A tryptophan on a loop was the most distinctive residue of this site on a bacterial YdhG-like domain-containing protein. Beside it lay strands bearing aromatic and polar side chains, bordered by loops rich in positive charge.

Target sequence: MRDYKAKGVDAYIAASPEESRDTLMSLRKIIKSTVPEAKESISWGVPFYKYHGLLGGFSVFKKHATFGLAFALDEKIRDKLEAKGYKTGSKTVQIRFDQAVPAEEIKQILLAKAKINEHNR

Starting minibinder, 94 residues: SALEDKFKKVLAKLKKAKAEGEPLSEELEDMVDEAINDLWMMEGMIKEKNREEIDKKMFKVIKALVDGIDEGDIKGLIKAMEEAIKVVKEVLNQ

Structure prediction before any mutation:
């Protein structure tokens, strides 16, 4: 069961379904290692990351996690993710718990957004 | 607004599925997931004077949408999407 009142990302992950925890921990590690100055918080019940503005976040569902962004994904990265079997929306990547987290693509997405945020401040 | 129009299209598809007795399709689930992300990204648009009230509405709507996806609850998703449209209008009209 999700705990929508979790006060930190540690508590959010601990309250998530056991099968999701490796996925969520990997997403968190990728975000924190890619943009170490990003500020981590809980907003509206889900993990949020800010770096000179909104960076992105993730949410857990029963069968997948969604990594979400504040800007449209580059089409070539979307195509690459789709070719590897990950579902994407215009600003989201879905990761089933039996899939590896696509670390390379998520890192590229985060770096691109962080650079945009630095230029727009 | 384009976001209101997008959400109205999701709402119409949910209502059609309910009227036809269809279960929540993967396509429609994905559209709702995308709408949840659109709501998340409005966080930066909220003026401080309205933050407490709008945060309460956003929390309630996002929780209902996530629960609706996980439970396949089309009726709950319709109600939550109607509220989502209202909150979007409120944020854009601050």
């Amino acid at each position: 069961m999700r705990d929508y009142k979790a006060k930190g990302v540690d508590a959010y992950i601990a309250a998530s379904p056991e099968e999701s925890r490796d996925t969520l921990m990997s997403l968190r590690k990728i975000i924190k290692s890619t943009v170490p100055e990003a500020k981590e918080s809980i907003s509206w019940g889900v993990p949020f990351y800010k770096y000179h503005g909104l960076l992105g976040g993730f949410s857990v569902f029963k069968k997948h996690a969604t990594f979400g962004l504040a800007f449209a994904l580059d089409e070539k990265i979307r195509d690459k993710l789709e070719a590897k079997g990950y579902k994407t929306g215009s600003k989201t990547v879905q990761i089933r718990f039996d899939q590896a987290v696509p670390a390379e693509e998520i890192k590229q997405i985060l770096l691109a957004k962080a650079k945009i945020n630095e230029h727009n401040r | 607004s384009a976001l209101e129009d997008k959400f109205k299209k999701v709402l119409a598809k949910l209502k059609k599925a309910k009227a036809e007795g269809e279960p929540l399709s993967e396509e429609l689930e994905d559209m709702v997931d995308e709408a949840i992300n659109d709501l998340w990204m409005m966080e930066g648009m909220i003026k401080e004077k309205n933050r407490e009230e709008i945060d309460k509405k956003m929390f309630k709507v996002i929780k209902a949408l996530v629960d609706g996806i996980d439970e396949g609850d089309i009726k709950g998703l319709i109600k939550a999407m109607e509220e989502a449209i209202k909150v979007v209008k409120e944020v854009l009209n601050q």

The binder met the target with helices 2 and 3. Its E43, I46, D55, M58, F59 and I62 surrounded target W44, while its D33, I36, V66, I69 and D70 gathered around target F61. Every structure and outcome here was computed, and none was measured in an experiment. Each variant was made from the best design so far, called the parent, and substitutions carried forward only when they improved on it.

The first variant had D to F at position 38, F to Q at position 59 and D to N at position 70, and was predicted to perform on a par with the parent. Binder Q59 kept target W44 but lost Y4 and G45. Binder N70 gave up the salt bridge to target R2 while staying against F61 and K62. New packing of binder F38 against target K91 may have offset these losses.

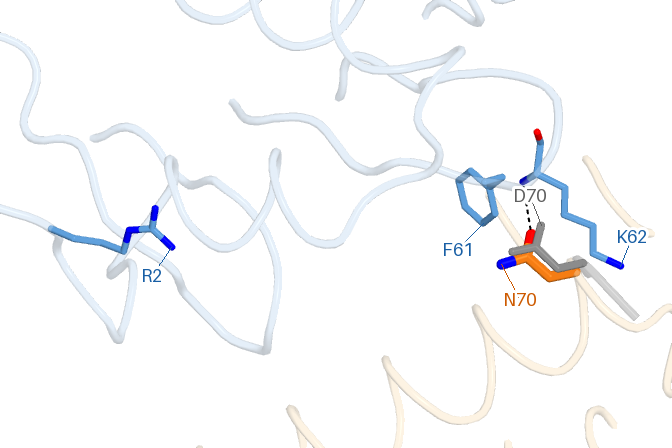
D to N at position 70, with the old side chain gray, the new one orange, and target R2, F61 and K62 blue. In every panel, a dashed line is a polar contact in that particular model; the description keeps to bonds found in a majority of the models.

With E to A at position 26 and I to V at position 62 in place, predicted binding was about the same as the parent's. The alanine lost the salt bridge to target K87, and the smaller valine still reached target W44. That bridge seemed dispensable, although a new one between binder D38 and target K91 may have compensated.

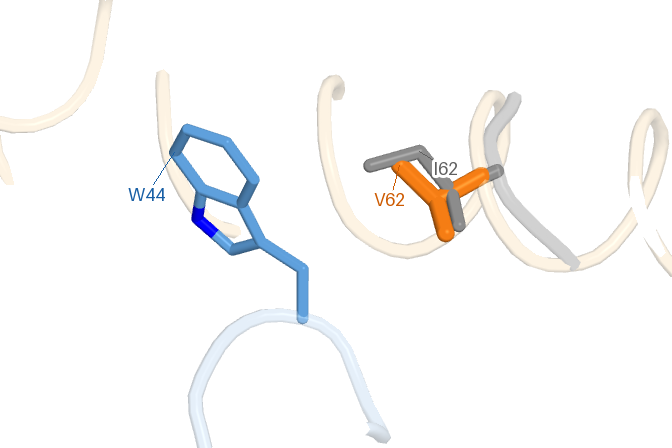
I to V at position 62, beside target W44.

Changing E to D at position 26 and D to V at position 70 impaired predicted binding. The shorter binder D26 only grazed target K87, and binder V70 lost its hold on target R2, F61 and K62. Since alanine had been tolerated at position 26, the valine, with no polar group to offer this basic patch, was the likelier cause.

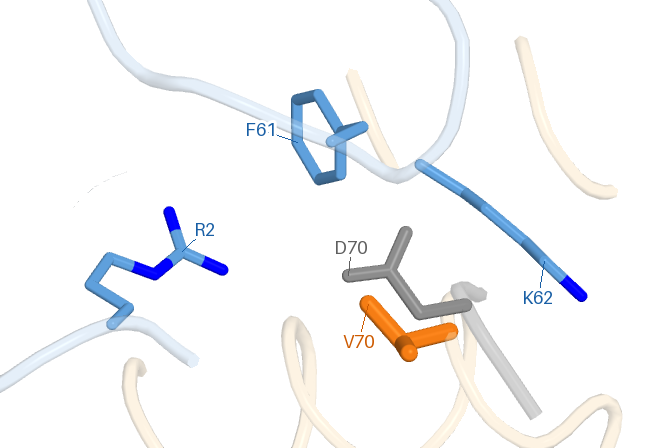
D to V at position 70, with target R2, F61 and K62.

The variant with E to M at position 26 and E to I at position 34 was expected to bind less avidly than the parent. Besides the bridge to target K87, it lost the packing of binder E34 against target G89 and its hydrogen bonds to target T92 and the S90 backbone. An isoleucine side chain cannot make such bonds, which probably explained the decline.

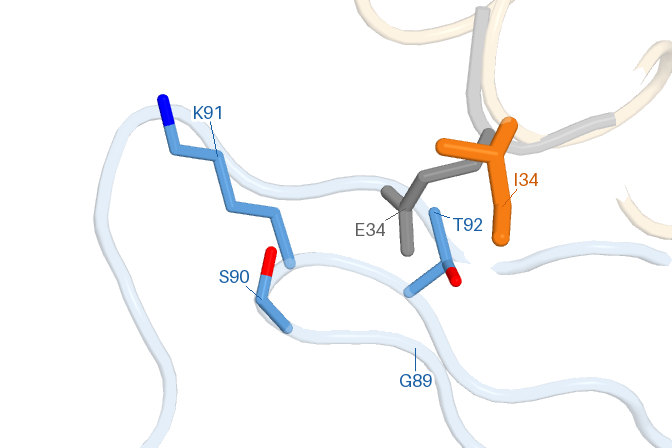
E to I at position 34, with target G89, S90, K91 and T92.

Substituting E to W at position 26 and I to Y at position 46 destabilized the modelled complex. Binder W26 merely brushed target K87 and Q94, while binder Y46 still lay against target W44. Elsewhere, binder F59 and K63 both came away from target Y4, suggesting that one or both bulky rings had shifted the fit.

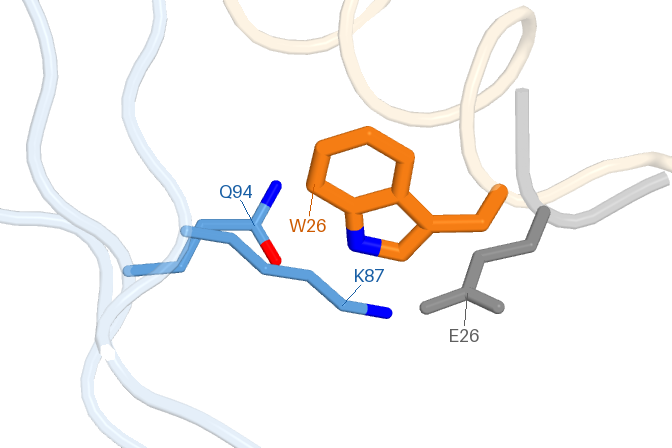
E to W at position 26, near target K87 and Q94.

Under E to Q at position 43, M to R at position 58 and D to K at position 67, the predicted interface became weaker. Binder Q43 traded contacts with target W44, F48 and K50 for a hydrogen bond to S43, and binder R58 scarcely reached W44. Binder K67 lost target R2 and Y4. All three substitutions made the binder more positive, plausibly a poor match for this basic surface.

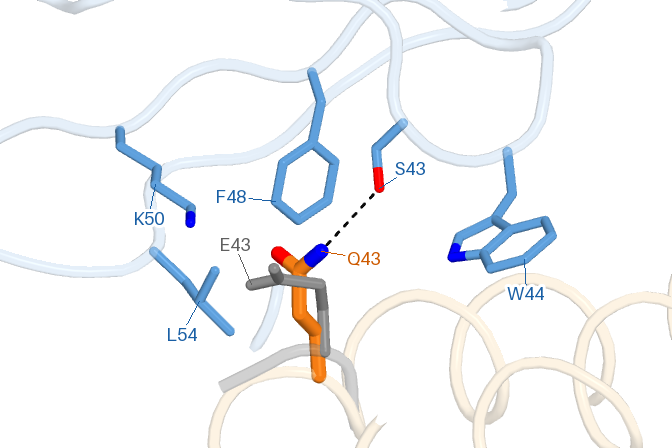
E to Q at position 43, with target S43, W44, F48 and K50.

The form with K to E at position 63 and D to E at position 70 was predicted to perform worse than the parent. Binder E63 left target Y4, and binder E70 lost the bridge to target R2 while retaining F61 and K62. Asparagine had made much the same contacts at position 70 without a net penalty, which pointed tentatively to position 63.

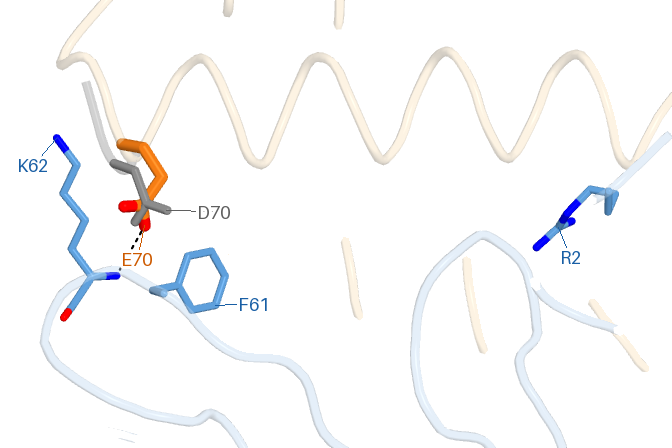
D to E at position 70, with target R2, F61 and K62.

With E to F at position 26 and D to Q at position 30, computed binding stayed about level with the parent. Both salt bridges to target K87 disappeared, but the phenylalanine rested against target K87 and Q94, and the glutamine hydrogen-bonded to the backbone of target T88. Packing and neutral hydrogen bonding apparently could stand in for charge pairing here.

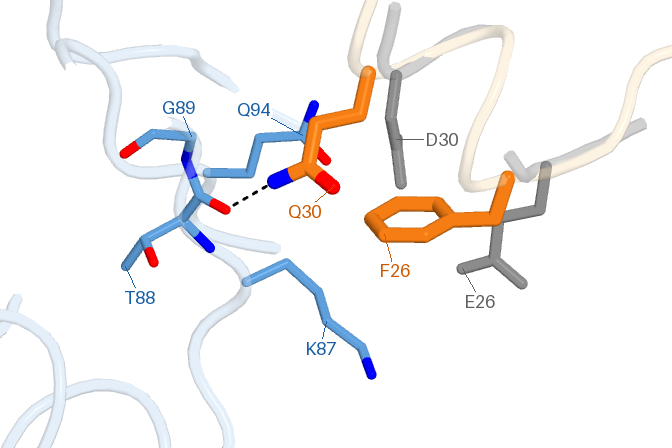
D to Q at position 30 and E to F at position 26, with target K87, T88 and Q94.

The binder was next changed by D to W at position 33 and M to W at position 41, and a large predicted impairment followed. Binder W33 lay against target S59, F61 and T66 but lacked the aspartate's hydrogen bonds to H64, T66 and Q94. Binder W41 kept target A70 and lost L69. Binder I36 and D70 also left target F61, so crowding may have compounded the loss of polar contacts.

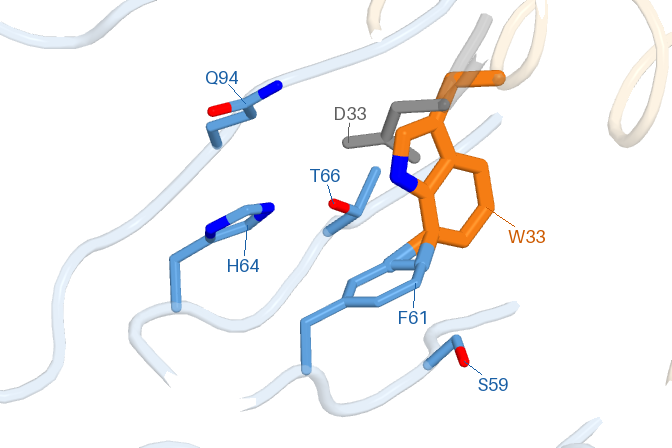
D to W at position 33, with target F61, H64, T66 and Q94.

The variant carrying E to I at position 43, I to W at position 62 and V to D at position 66 was expected to bind far less avidly than the parent. It could not be placed reliably on the target, so no new contacts explained the result. In the parent, these positions had touched target W44, F48 and F61, where altered bulk and charge could well disrupt packing.

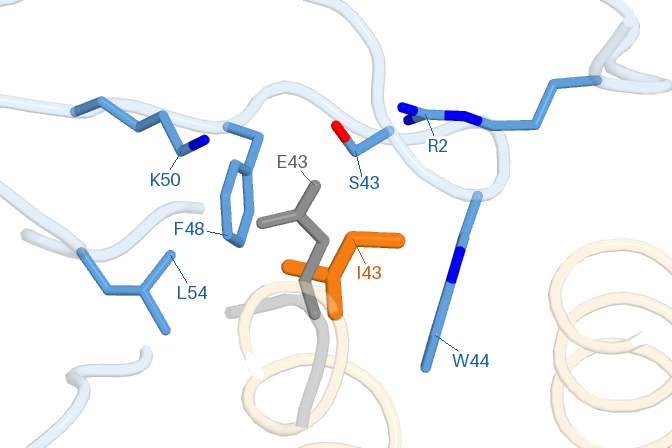
E to I at position 43, with target W44, F48 and K50.

Substituting D to E at position 30 and E to S at position 43 made the modelled complex less stable. Despite keeping its charge, binder E30 lost the bridge to target K87 and the hydrogen bond to Q94. Binder S43 retained target W44 but fell short of F48 and K50. Either loss could have mattered, though position 30 had already tolerated glutamine alongside F26.

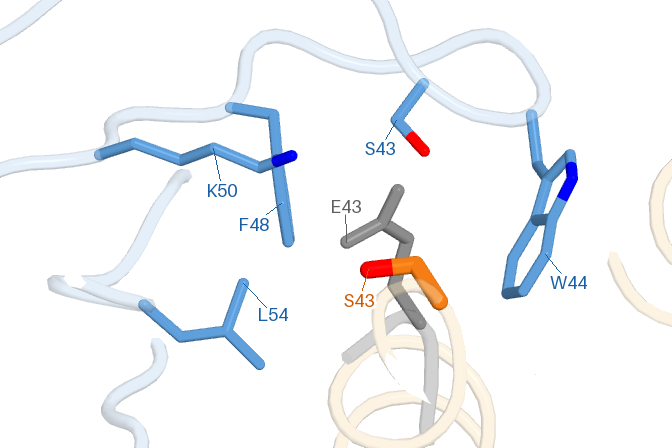
E to S at position 43, with target W44, F48 and K50.

Under E to W at position 26, N to S at position 37 and I to R at position 69, the computed interface weakened. Binder N37 had fitted against target G68 and T92 and hydrogen-bonded to the L69 backbone, whereas serine seemed too short to do so. Binder W26 met target K87 and binder R69 gained a hydrogen bond to target H64, but binder D30 and D33 lost contacts.

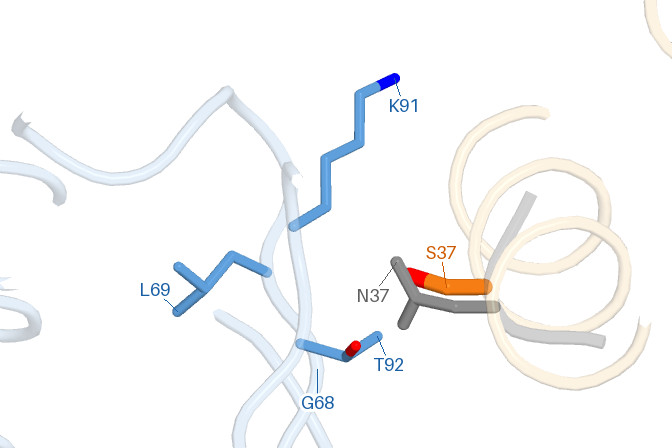
N to S at position 37, with target G68, L69, K91 and T92.

The form with W to Y at position 40 and M to Q at position 41 was predicted to perform better than the parent, and replaced it. Binder Y40 kept target V46 and F48 while exchanging F58 for W44. Binder Q41 stayed against target A70 and added a hydrogen bond to the L69 backbone. An amide may suit that backbone better than methionine did, but neither substitution was tested alone.

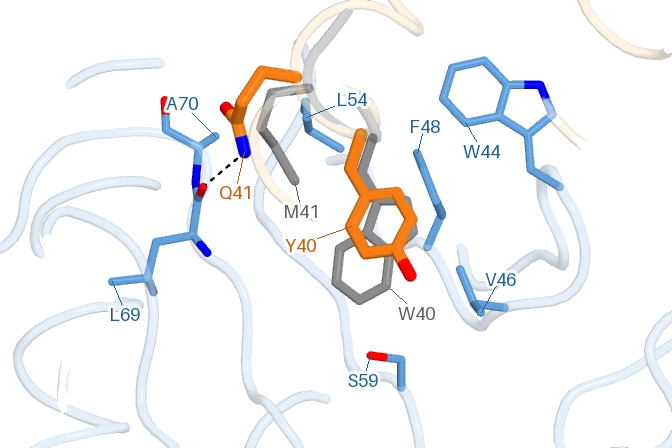
W to Y at position 40 and M to Q at position 41, with target W44, V46, F48, L69 and A70.

With K to I at position 6 and V to F at position 66 added, predicted binding was stronger than the parent's, and both carried forward. Binder position 6 had no consistent target contact before or after. Binder F66 kept target R2 and F61, reached Y4, V46 and S59 as well, and hydrogen-bonded to R2 through its own backbone. The ring probably filled space that valine had left open, outweighing hydrogen bonds lost by binder D33.

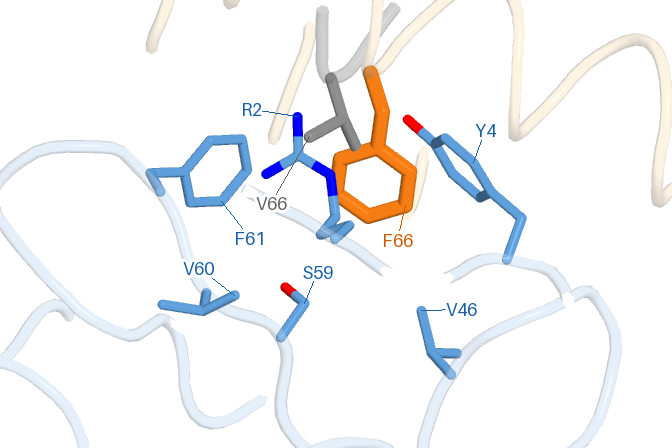
V to F at position 66, with target R2, Y4, V46, S59 and F61.

Changing F to M at position 66 and D to W at position 70 had no net effect on predicted binding, so the parent stayed. Binder M66 held target Y4, V46 and F61 but lost R2 and S59. Binder W70 replaced a salt bridge with packing across target R2, P17, F61 and K62 and a hydrogen bond to the V60 backbone. With binder D67 now bridging to target R2, gains and losses seemed to cancel.

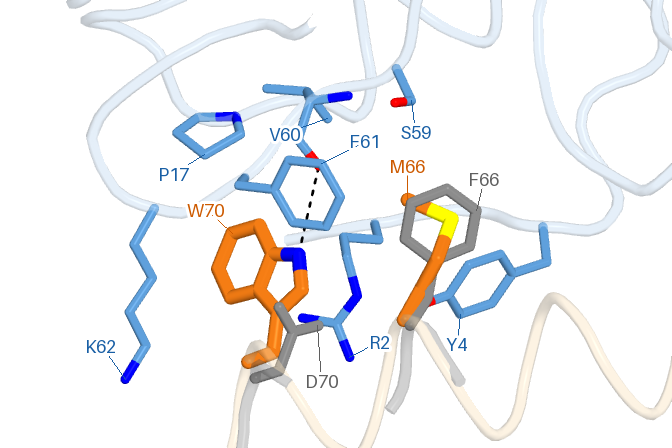
F to M at position 66 and D to W at position 70, with target R2, Y4, P17, F61 and K62.

The variant with Y to R at position 40, E to D at position 43 and V to L at position 87 was expected to bind more avidly than the parent, and took its place. Binder R40 lay along target F48, L54 and G57 and hydrogen-bonded to the P47 backbone, a plausible fit for a long chain with a polar tip. Binder D43 preserved the contacts with target W44, F48 and K50, while binder L87 stayed out of the interface. Binder D33 also regained its bonds to target H64 and Q94, so the benefit may have had several sources.

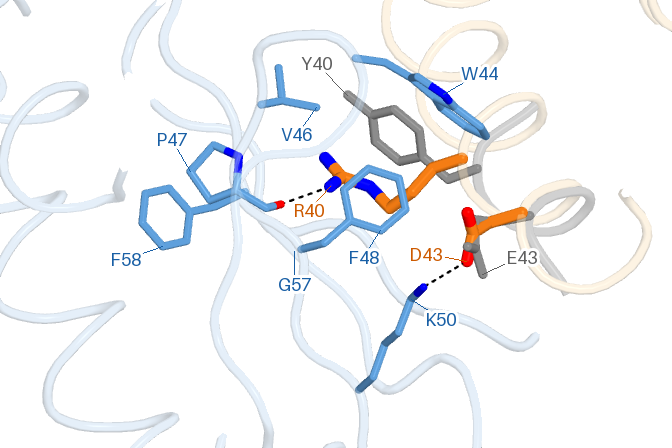
Y to R at position 40 and E to D at position 43, with target W44, P47, F48, K50 and G57.

Substituting R to M at position 40, F to S at position 59 and K to V at position 63 greatly destabilized the modelled complex. Binder M40 touched target W44, V46 and F48 but lacked the bond to P47. Binder S59 lost target Y4 and G45 and only skimmed W44, though binder V63 still met target Y4. Binder D33 again lost its bonds to target H64 and Q94. Since glutamine at position 59 had been tolerated while keeping target W44, loosening that contact may have contributed.

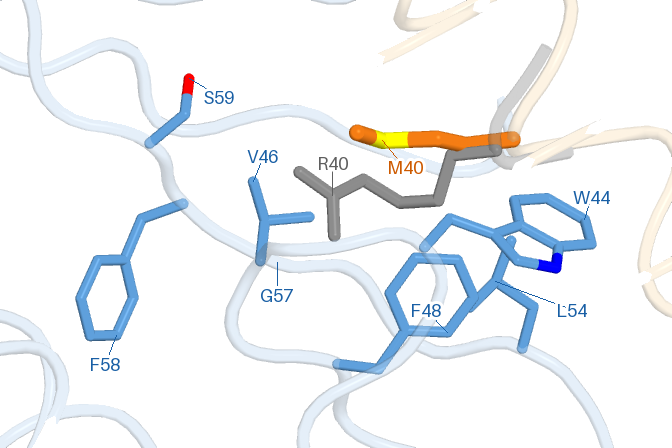
R to M at position 40, with target W44, V46, F48, L54 and G57.

The best design combined K to I at position 6, W to R at position 40, M to Q at position 41, E to D at position 43, V to F at position 66 and V to L at position 87. It was predicted to bind far better than the start, with a confidently modelled interface.

Final sequence: SALEDIFKKVLAKLKKAKAEGEPLSEELEDMVDEAINDLRQMDGMIKEKNREEIDKKMFKVIKALFDGIDEGDIKGLIKAMEEAIKLVKEVLNQ

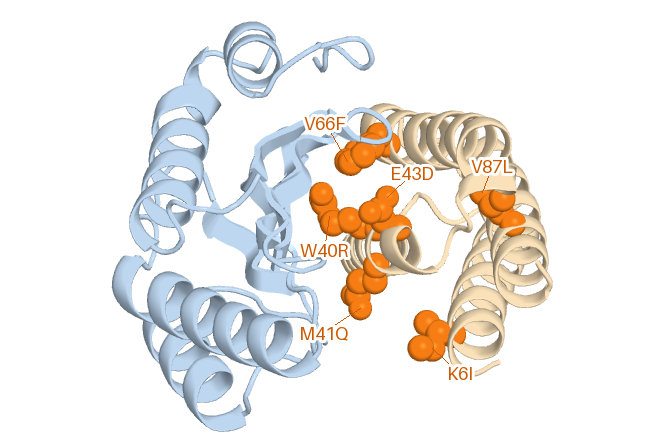
The final complex, with the target pale blue, the binder pale orange and side chains that differ from the start as orange spheres.

The predictions favored hydrophobic cover for target W44 from binder positions 46, 58, 59 and 62, and a large nonpolar residue such as phenylalanine at 66, between target Y4 and F61. Along helix 2 they favored polar side chains with the reach to meet their partners: D33 for target H64, T66 and Q94, E34 for the target's S90 loop, N37 and Q41 for its L69 backbone, R40 for its P47 backbone, and either acid at 43 for its K50. Binder K63 and D67 were best left against target Y4. Position 26 was more forgiving, as was 70 when contact with target K62 survived. Judging from combined substitutions, the things to avoid were bulk at 33, a nonpolar residue at 34, serine at 37 or 59, loss of the acid at 43, an acid at 66, and reversed charges at 63 or 67.